Nanobody design against an AraC family transcriptional regulator

The target, an AraC family transcriptional regulator from Fodinibius: MQEKKYCYKPIHLKLSLNILKKNLKQITSVQDWARYMGYSRSYFSTSFSEHFGETPYKCLCRVRYTQLHKATLQYPYKTSRAIAAEIGLKDEQALYKFLKRHYETNFTELREKLLYDKEYNN

The starting nanobody: QVQLVESGGGSVQAGGSLRLSCAASGNFLLIDSMGWFRQAPGKEREGVAALSIDVKLTYYADSVKGRFTVSLDNAKNTVYLQMNSLKPEDTALYYCAATNRIPVFQPFDESEYQYWGQGTQVTVSA

A model of the two together, with the target as the first chain:
């Protein structure tokens, strides 16, 4: 049983990405993100989409994917479980499903590509 | 809702240099990658250089490696393409493109890029 902490002061929507990136390990859903911003989920989803032109869910996935790249390059030998935690995913199975569903890849392929690109394109 | 405006094209003799700029406006915070493409007369458009903004990886076509450099000025929301040691074969219409994706597997796949500029002409005379 978890007791929730309240974030009761609304934060301006233009700061949504800053709040998400700063708290990516703890923001595991759009519901969590809305709470960190001080909004109901429904108000946040509508207002975010109007402001940014994409849904919060799609944006959350994109930010997770970007952070996955950064974490992989910074920690090339961390396990799949450790990397999943860096982007707010429960475990390595969640990471597998995330990559397969949204990006048609897996962590092994992605890591090999990123490390190759870092060595041969930079 | 992102607009891209290229500038810096022109005519130069072989061996010369040009610097292209691509200023982005609108919802720039949603852009994860930007790239430069070019199309010579009678040829297909091809990728030249690309940059992932937050990840900071760069990609270059083999024909331009060592001569072209892509860079970003976050304060101005502007991507640059520094083109050195220009050859007549570099003559083309150069386009800036942007996407909210990170196309690491296919950095020059045009279908990954959502926003395109109008292009700026680069002409390199022998």
């Amino acid at each position: 049983m978890q007791e929730k902490k309240y974030c009761y002061k609304p934060i301006h929507l233009k700061l949504s990405l800053n709040i998400l990136k700063k708290n990516l390990k703890q923001i595991t859903s759009v519901q969590d993100w809305a709470r960190y911003m001080g909004y109901s989920r429904s108000y946040f989803s509508t207002s975010f989409s109007e402001h940014f032109g994409e849904t919060p869910y799609k944006c959350l996935c994109r930010v997770r994917y970007t952070q996955l790249h950064k974490a992989t390059l910074q920690y090339p030998y961390k396990t799949s479980r450790a990397i999943a935690a860096e982007i707010g995913l429960k475990d390595e199975q969640a990471l597998y499903k995330f990559l397969k569903r949204h990006y048609e890849t897996n962590f092994t392929e992605l890591r090999e590509k990123l490390l190759y690109d870092k060595e041969y394109n930079n | 809702q992102v607009q891209l405006v290229e500038s810096g094209g022109g005519s130069v003799q072989a061996g010369g240099s040009l610097r292209l700029s691509c200023a982005a406006s609108g919802n720039f915070l949603l852009i994860d990658s930007m790239g430069w493409f070019r199309q010579a007369p009678g040829k297909e458009r091809e990728g030249v250089a690309a940059l992932s903004i937050d990840v900071k990886l760069t990609y270059y076509a083999d024909s331009v490696k060592g001569r072209f450099t892509v860079s970003l000025d976050n304060a101005k929301n502007t991507v640059y393409l520094q083109m050195n040691s220009l050859k007549p074969e570099d003559t083309a219409l150069y386009y800036c493109a942007a996407t909210n994706r990170i196309p690491v597997f296919q950095p020059f796949d045009e279908s990954e890029y959502q926003y395109w500029g109008q292009g700026t002409q680069v002409t390199v005379s022998a």

The site is mostly helical. The binder's CDR1 loop meets target Leu17 and Arg62, CDR2 reaches His69, Leu73 and the stretch from Asp117 to Asn122, and CDR3 lies between Arg62 and Lys113. Numbering is sequential along each chain. All structures and binding outcomes here are computed rather than measured.

Does Leu29 to Tyr make this binder stickier to the target?

Prediction: Yes, stickier. This CDR1 position moves from target Leu17 to Phe52, where pairing aromatic rings may help. Binder Leu30 also gains contact with target Glu54, and binder Lys65 hydrogen-bonds to Asn121. Tyr29 is carried forward.

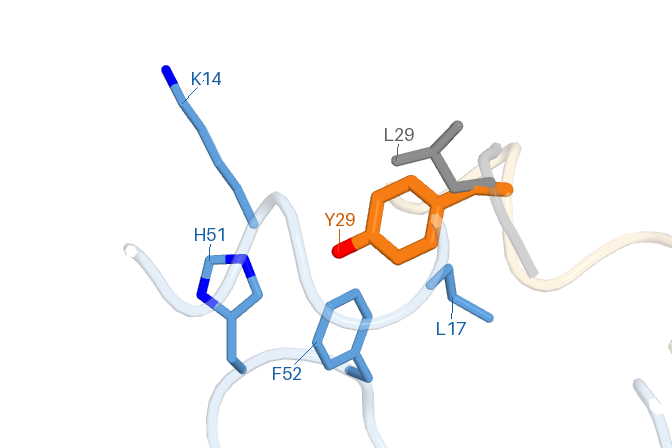
Leu29 to Tyr, with the old side chain gray, the new one orange, and target Lys14, Leu17, His51 and Phe52 blue. These views use one predicted model apiece and draw its polar contacts as dashes; a bond that most other predictions lack is treated as absent in the text.

Do Tyr29 to Ile, Asp54 to Val and Ile102 to Asn render the binder less effective?

Prediction: No, about equally effective. In CDR2, Val54 trades a salt bridge with target Lys21 for packing against Thr66 and Lys70. In CDR3, Asn102 hydrogen-bonds to target His69, while binder Ile29 leaves Phe52 for Asn18. Gains and losses may cancel, and nothing is kept.

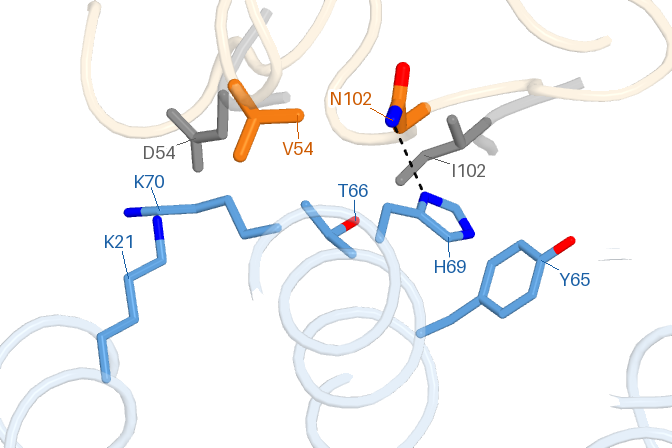
Ile102 to Asn and Asp54 to Val, near target Lys21, Thr66 and His69.

Does the Phe108 to Leu variant retain less affinity than the best design so far?

Prediction: No, about the same. Neither side chain at this CDR3 position touches the target consistently. Binder Thr58 loses its hydrogen bonds to target Asn122 at little apparent cost. Phe108 stays.

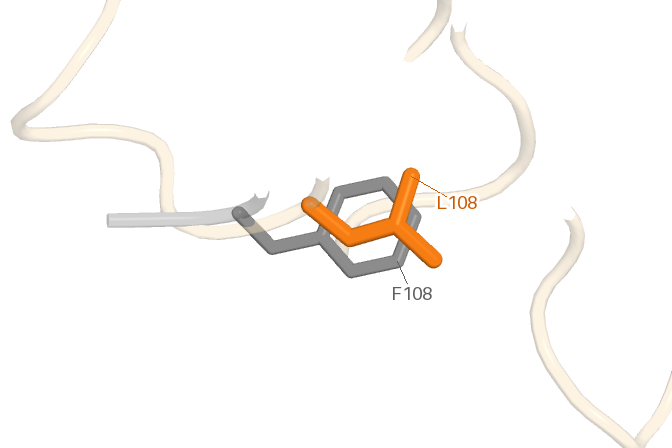
Phe108 to Leu, with no target residue close enough to draw.

Could Asp32 to Phe, Leu57 to Glu and Phe105 to Tyr boost binding?

Prediction: No, they likely reduce it greatly, and no reliable bound arrangement emerges. Phe32 cannot keep CDR1's salt bridge with target Arg62, and Glu57 would bring a negative charge toward target Asp117. Either could hurt, but this step cannot separate them. All are dropped.

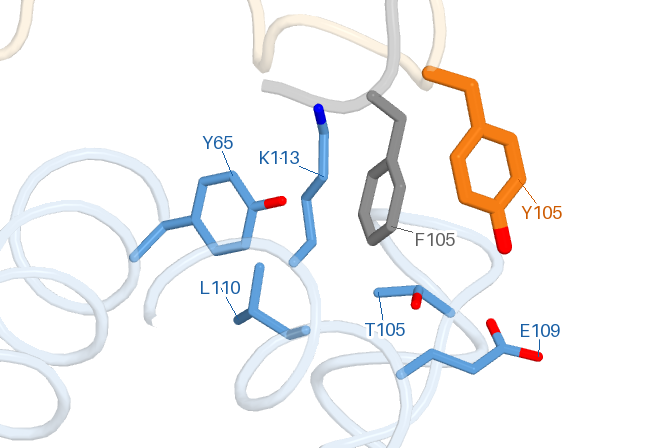
Phe105 to Tyr, overlaid on the earlier pose, near target Glu109, Leu110 and Lys113.

Do Leu57 to Arg, Asn100 to Arg and Phe105 to Trp make the binder stickier?

Prediction: No, far less sticky. The variant cannot be placed on the target with confidence, so contacts offer no explanation. Arg57 might be a poor match for target Leu73 and Lys118. None of the replacements is kept.

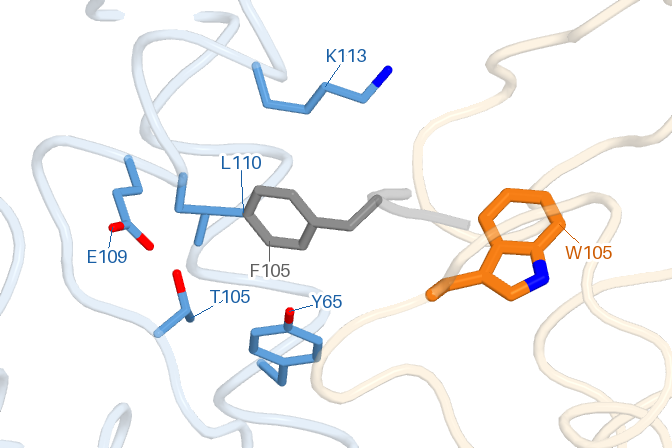
Phe105 to Trp, overlaid on the earlier pose, near target Tyr65, Leu110 and Lys113.

Does Leu57 to Gln render the binder less effective?

Prediction: Yes, far less effective. In CDR2, Leu57 rests against target Leu73, Asp117 and Lys118. Glutamine hydrogen-bonds to the Asp117 backbone but lets go of the others, and binder Tyr59 loses its hydrogen bond to Asp117. A polar contact seems a poor exchange for hydrophobic packing here, so Leu57 stays.

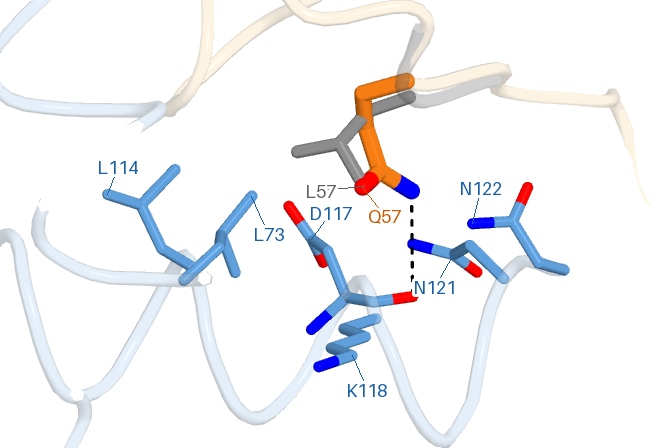
Leu57 to Gln, near target Leu73, Asp117 and Lys118.

Does the variant with Asn27 to Ser, Tyr29 to Gln and Phe105 to Asp retain less affinity?

Prediction: Yes, far less. Binder Ser27 only grazes target His51, and Gln29 still reaches Phe52. In CDR3, Phe105 had covered target Thr105, Glu109, Leu110 and Lys113, whereas aspartate keeps only Lys113. That lost coverage is a plausible cause, though not isolated. The variant is discarded.

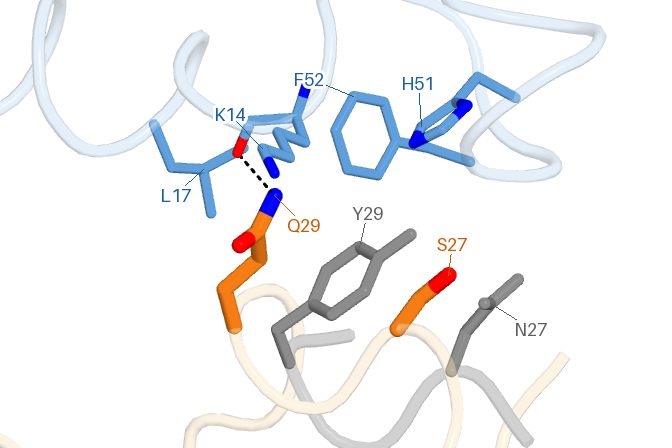
Tyr29 to Gln and Asn27 to Ser, near target Leu17, His51 and Phe52.

Could Asn100 to Glu boost binding?

Prediction: No, it likely reduces binding sharply. This CDR3 residue stops leaning on target Arg62 and places a negative charge near target Glu54. Repulsion between the acids probably explains the loss, and the replacement is dropped.

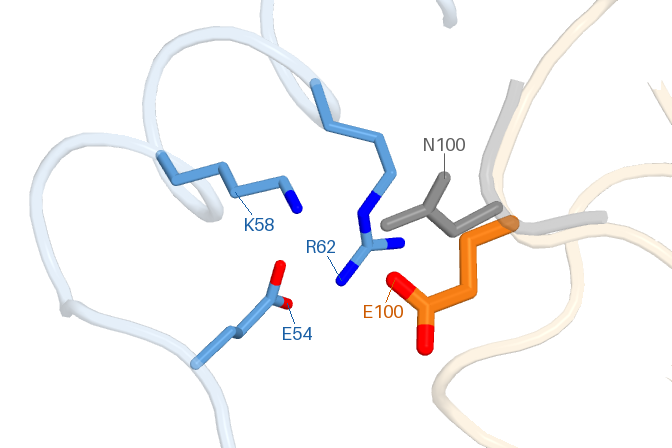
Asn100 to Glu, near target Glu54, Lys58 and Arg62.

Do Tyr29 to Ala, Leu30 to Ile and Ser33 to Thr make the binder stickier?

Prediction: No, less sticky. Ala29 gives up target Phe52, and position 30 loses its contact with target Glu54 and its backbone hydrogen bond to Arg62. Binder residue 33 makes no lasting contact either way. CDR1 appears to sit more loosely, and nothing is kept.

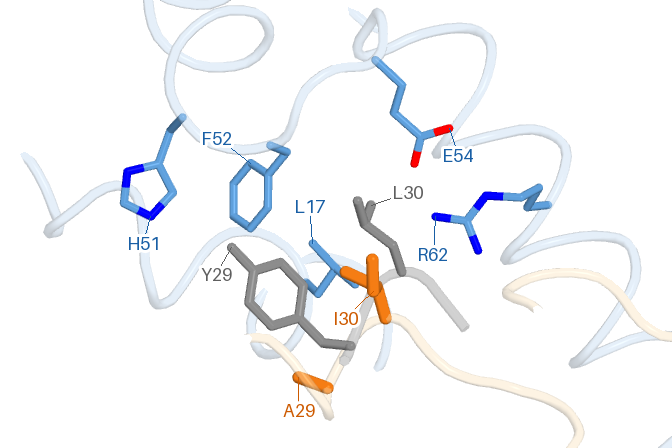
Leu30 to Ile and Tyr29 to Ala, near target Leu17, Phe52 and Arg62.

Do Tyr29 to Glu, Asp54 to Glu and Ile102 to Asn render the binder less effective?

Prediction: No, more effective. Binder Glu54 keeps the salt bridge to target Lys21 and, perhaps through its extra length, also packs against that lysine and hydrogen-bonds to Gln67. Asn102 hydrogen-bonds to target His69, and Glu29 lies against target Leu17 and Phe52. The credit cannot be divided, and all three are carried forward.

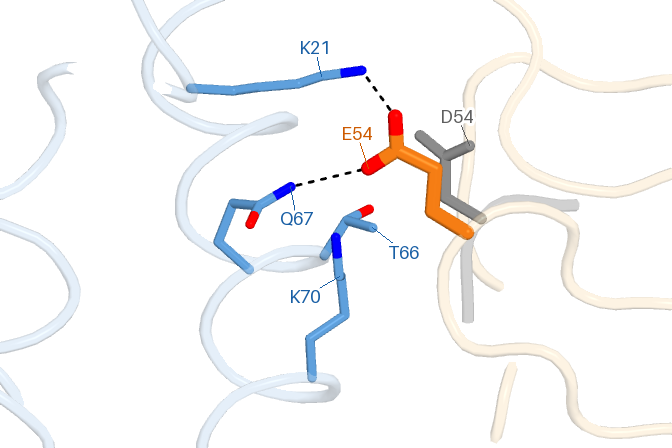
Asp54 to Glu, near target Lys21, Gln67 and Lys70.

Does the binder's Glu54 to Met variant retain less affinity than the best design so far?

Prediction: Yes, it retains less. Methionine touches target Thr66 but forfeits the Lys21 salt bridge and Gln67 hydrogen bond. Length without charge seems insufficient, so Glu54 stays.

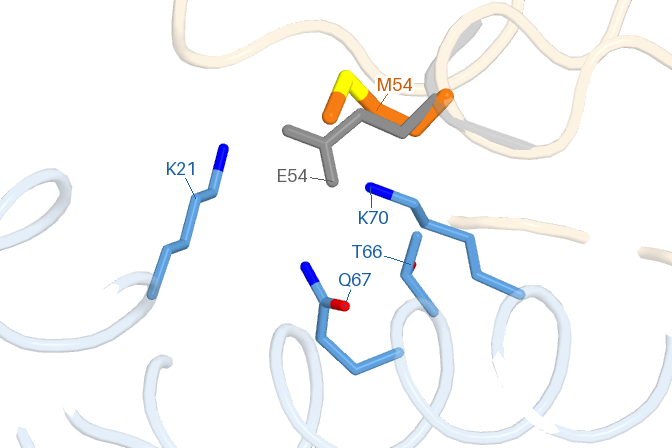
Glu54 to Met, near target Lys21, Thr66 and Gln67.

Could Asn27 to Met, Asn100 to Arg and Phe105 to Trp boost binding?

Prediction: Yes, they likely boost it. Met27 settles against target His51. Arg100 forms a salt bridge with target Glu54 and hydrogen-bonds to the Phe52 backbone, though it sits near positive Arg62, which loses its bridge to binder Asp32. Trp105 covers the phenylalanine's patch and adds a hydrogen bond to target Tyr65. All three are kept. Arg100 and Trp105 fared badly alongside Arg57, which casts suspicion on Arg57, although other positions also differed.

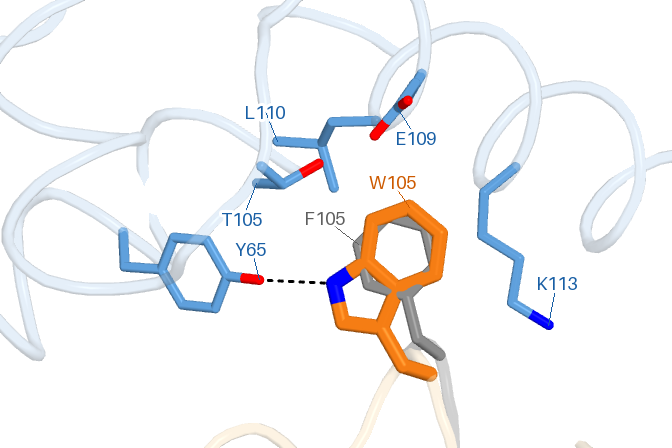
Phe105 to Trp, near target Tyr65, Glu109, Leu110 and Lys113.

Do Leu57 to Tyr, Asn102 to His and Trp105 to Met make the binder stickier?

Prediction: No, far less sticky. His102 preserves the hydrogen bond to target His69, but Tyr57 loses target Leu73, and Met105 holds only target Leu110 and Lys113. Binder Thr58 and Tyr59 also lose hydrogen bonds. Poorer fit at both packing sites may be responsible. Nothing is kept.

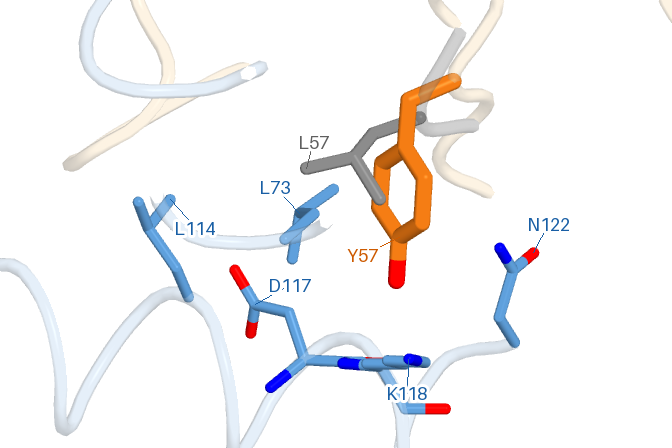
Leu57 to Tyr, near target Leu73, Asp117 and Lys118.

Do Leu30 to Asn, Asp32 to Pro and Asn102 to Leu render the binder less effective?

Prediction: Yes, far less effective, and its position on the target is uncertain. The replaced side chains had touched target Phe52 and hydrogen-bonded to Thr66 and His69. Proline and leucine side chains cannot make such bonds, and proline may distort CDR1. All are dropped.

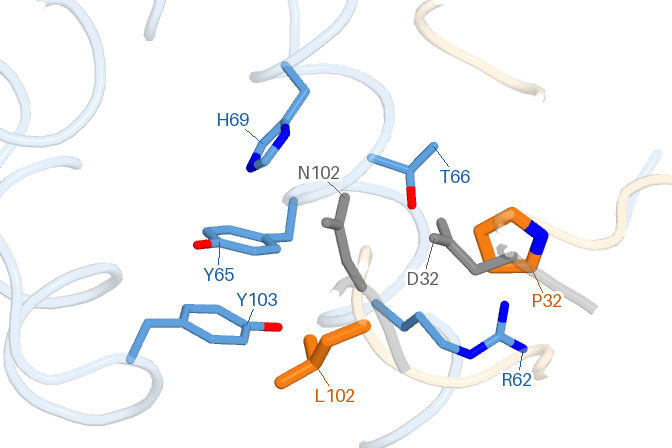
Asn102 to Leu and Asp32 to Pro, near target Arg62, Thr66 and His69.

Does the Trp105 to Glu variant retain less affinity?

Prediction: Yes, it retains less. Glutamate merely brushes target Tyr65, Leu110 and Lys113, losing the ring's broad packing and hydrogen bond. Despite the lysine, this patch seems to prefer aromatic surface to negative charge. Trp105 stays.

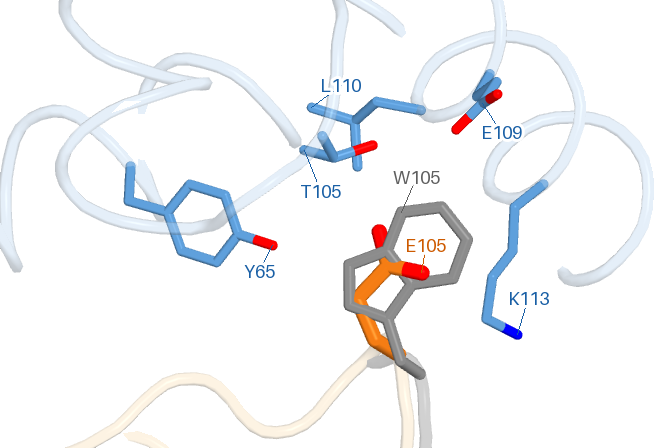
Trp105 to Glu, near target Tyr65, Leu110 and Lys113.

Could Met27 to Ser, Thr58 to Glu and Val104 to Thr boost binding?

Prediction: No, they likely reduce it greatly. Previously Met27 touched target His51, Thr58 hydrogen-bonded to target Asn121 and Asn122, and Val104 rested on target His69 and Lys113. Without a dependable model of the new complex, the cause remains unclear. The variant is discarded.

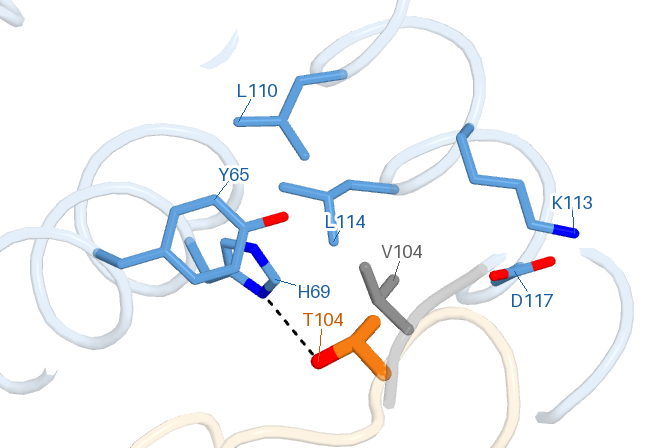
Val104 to Thr, near target His69, Lys113 and Leu114.

Do Leu30 to Gly, Val55 to Pro and Val104 to Gln make the binder stickier?

Prediction: No, far less sticky, with no trustworthy placement. Each loop changes a hydrophobic residue, and together these had covered target Phe52, His69, Lys70 and Lys113. Glycine and proline might also reshape the loops. None is kept.

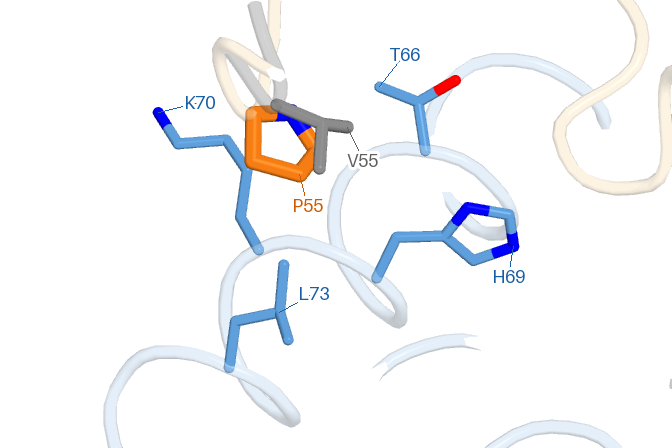
Val55 to Pro, overlaid on the earlier pose, near target His69, Lys70 and Leu73.

Do Leu57 to Phe, Tyr59 to Arg and Asn102 to Met render the binder less effective?

Prediction: Yes, less effective. Arg59 gains a salt bridge with target Asp117, but Phe57 loses target Leu73, and Met102 gives up the hydrogen bonds to target Thr66 and His69. The losses seem to outweigh the gain, and the replacements are dropped.

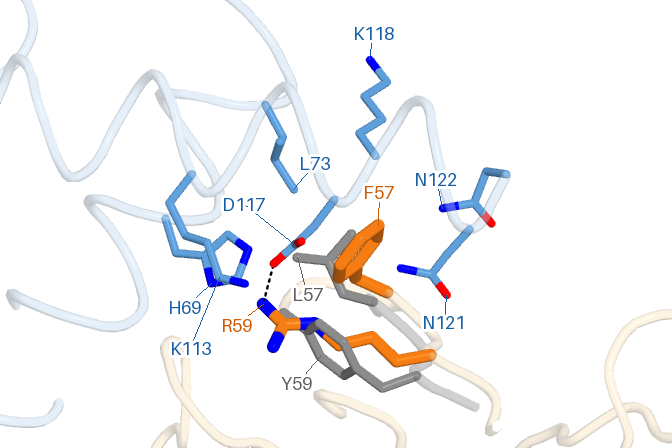
Leu57 to Phe and Tyr59 to Arg, near target Leu73, Asp117 and Asn121.

The best design overall carries Met27, Glu29, Glu54, Arg100, Asn102 and Trp105, and is predicted to bind far better than the starting nanobody, with a confidently modelled interface.

Its sequence: QVQLVESGGGSVQAGGSLRLSCAASGMFELIDSMGWFRQAPGKEREGVAALSIEVKLTYYADSVKGRFTVSLDNAKNTVYLQMNSLKPEDTALYYCAATRRNPVWQPFDESEYQYWGQGTQVTVSA

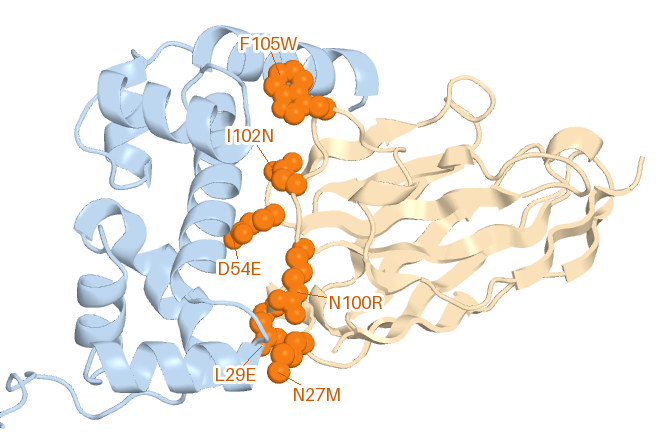
The final complex, with the target pale blue, the binder pale orange and side chains that differ from the start as orange spheres.

What does this target want from a binder? The predictions favor leucine at binder position 57, against target Leu73, Asp117 and Lys118, and a large aromatic residue at binder position 105, over target Leu110 and Lys113. They also favor complementary charges: glutamate at 54 facing target Lys21 and Lys70, and arginine at 100 facing target Glu54.

With less direct evidence, they favor keeping the hydrogen bonds of binder Asp32, Thr58, Tyr59 and Asn102, and the hydrophobic contacts of Met27, Leu30, Val55 and Val104. Binder positions 29 and 108 appear more tolerant. The predictions argue against polar, charged or aromatic replacements at 57, acids at 100 or 105 and, more tentatively, new prolines or glycines in the contacting loops.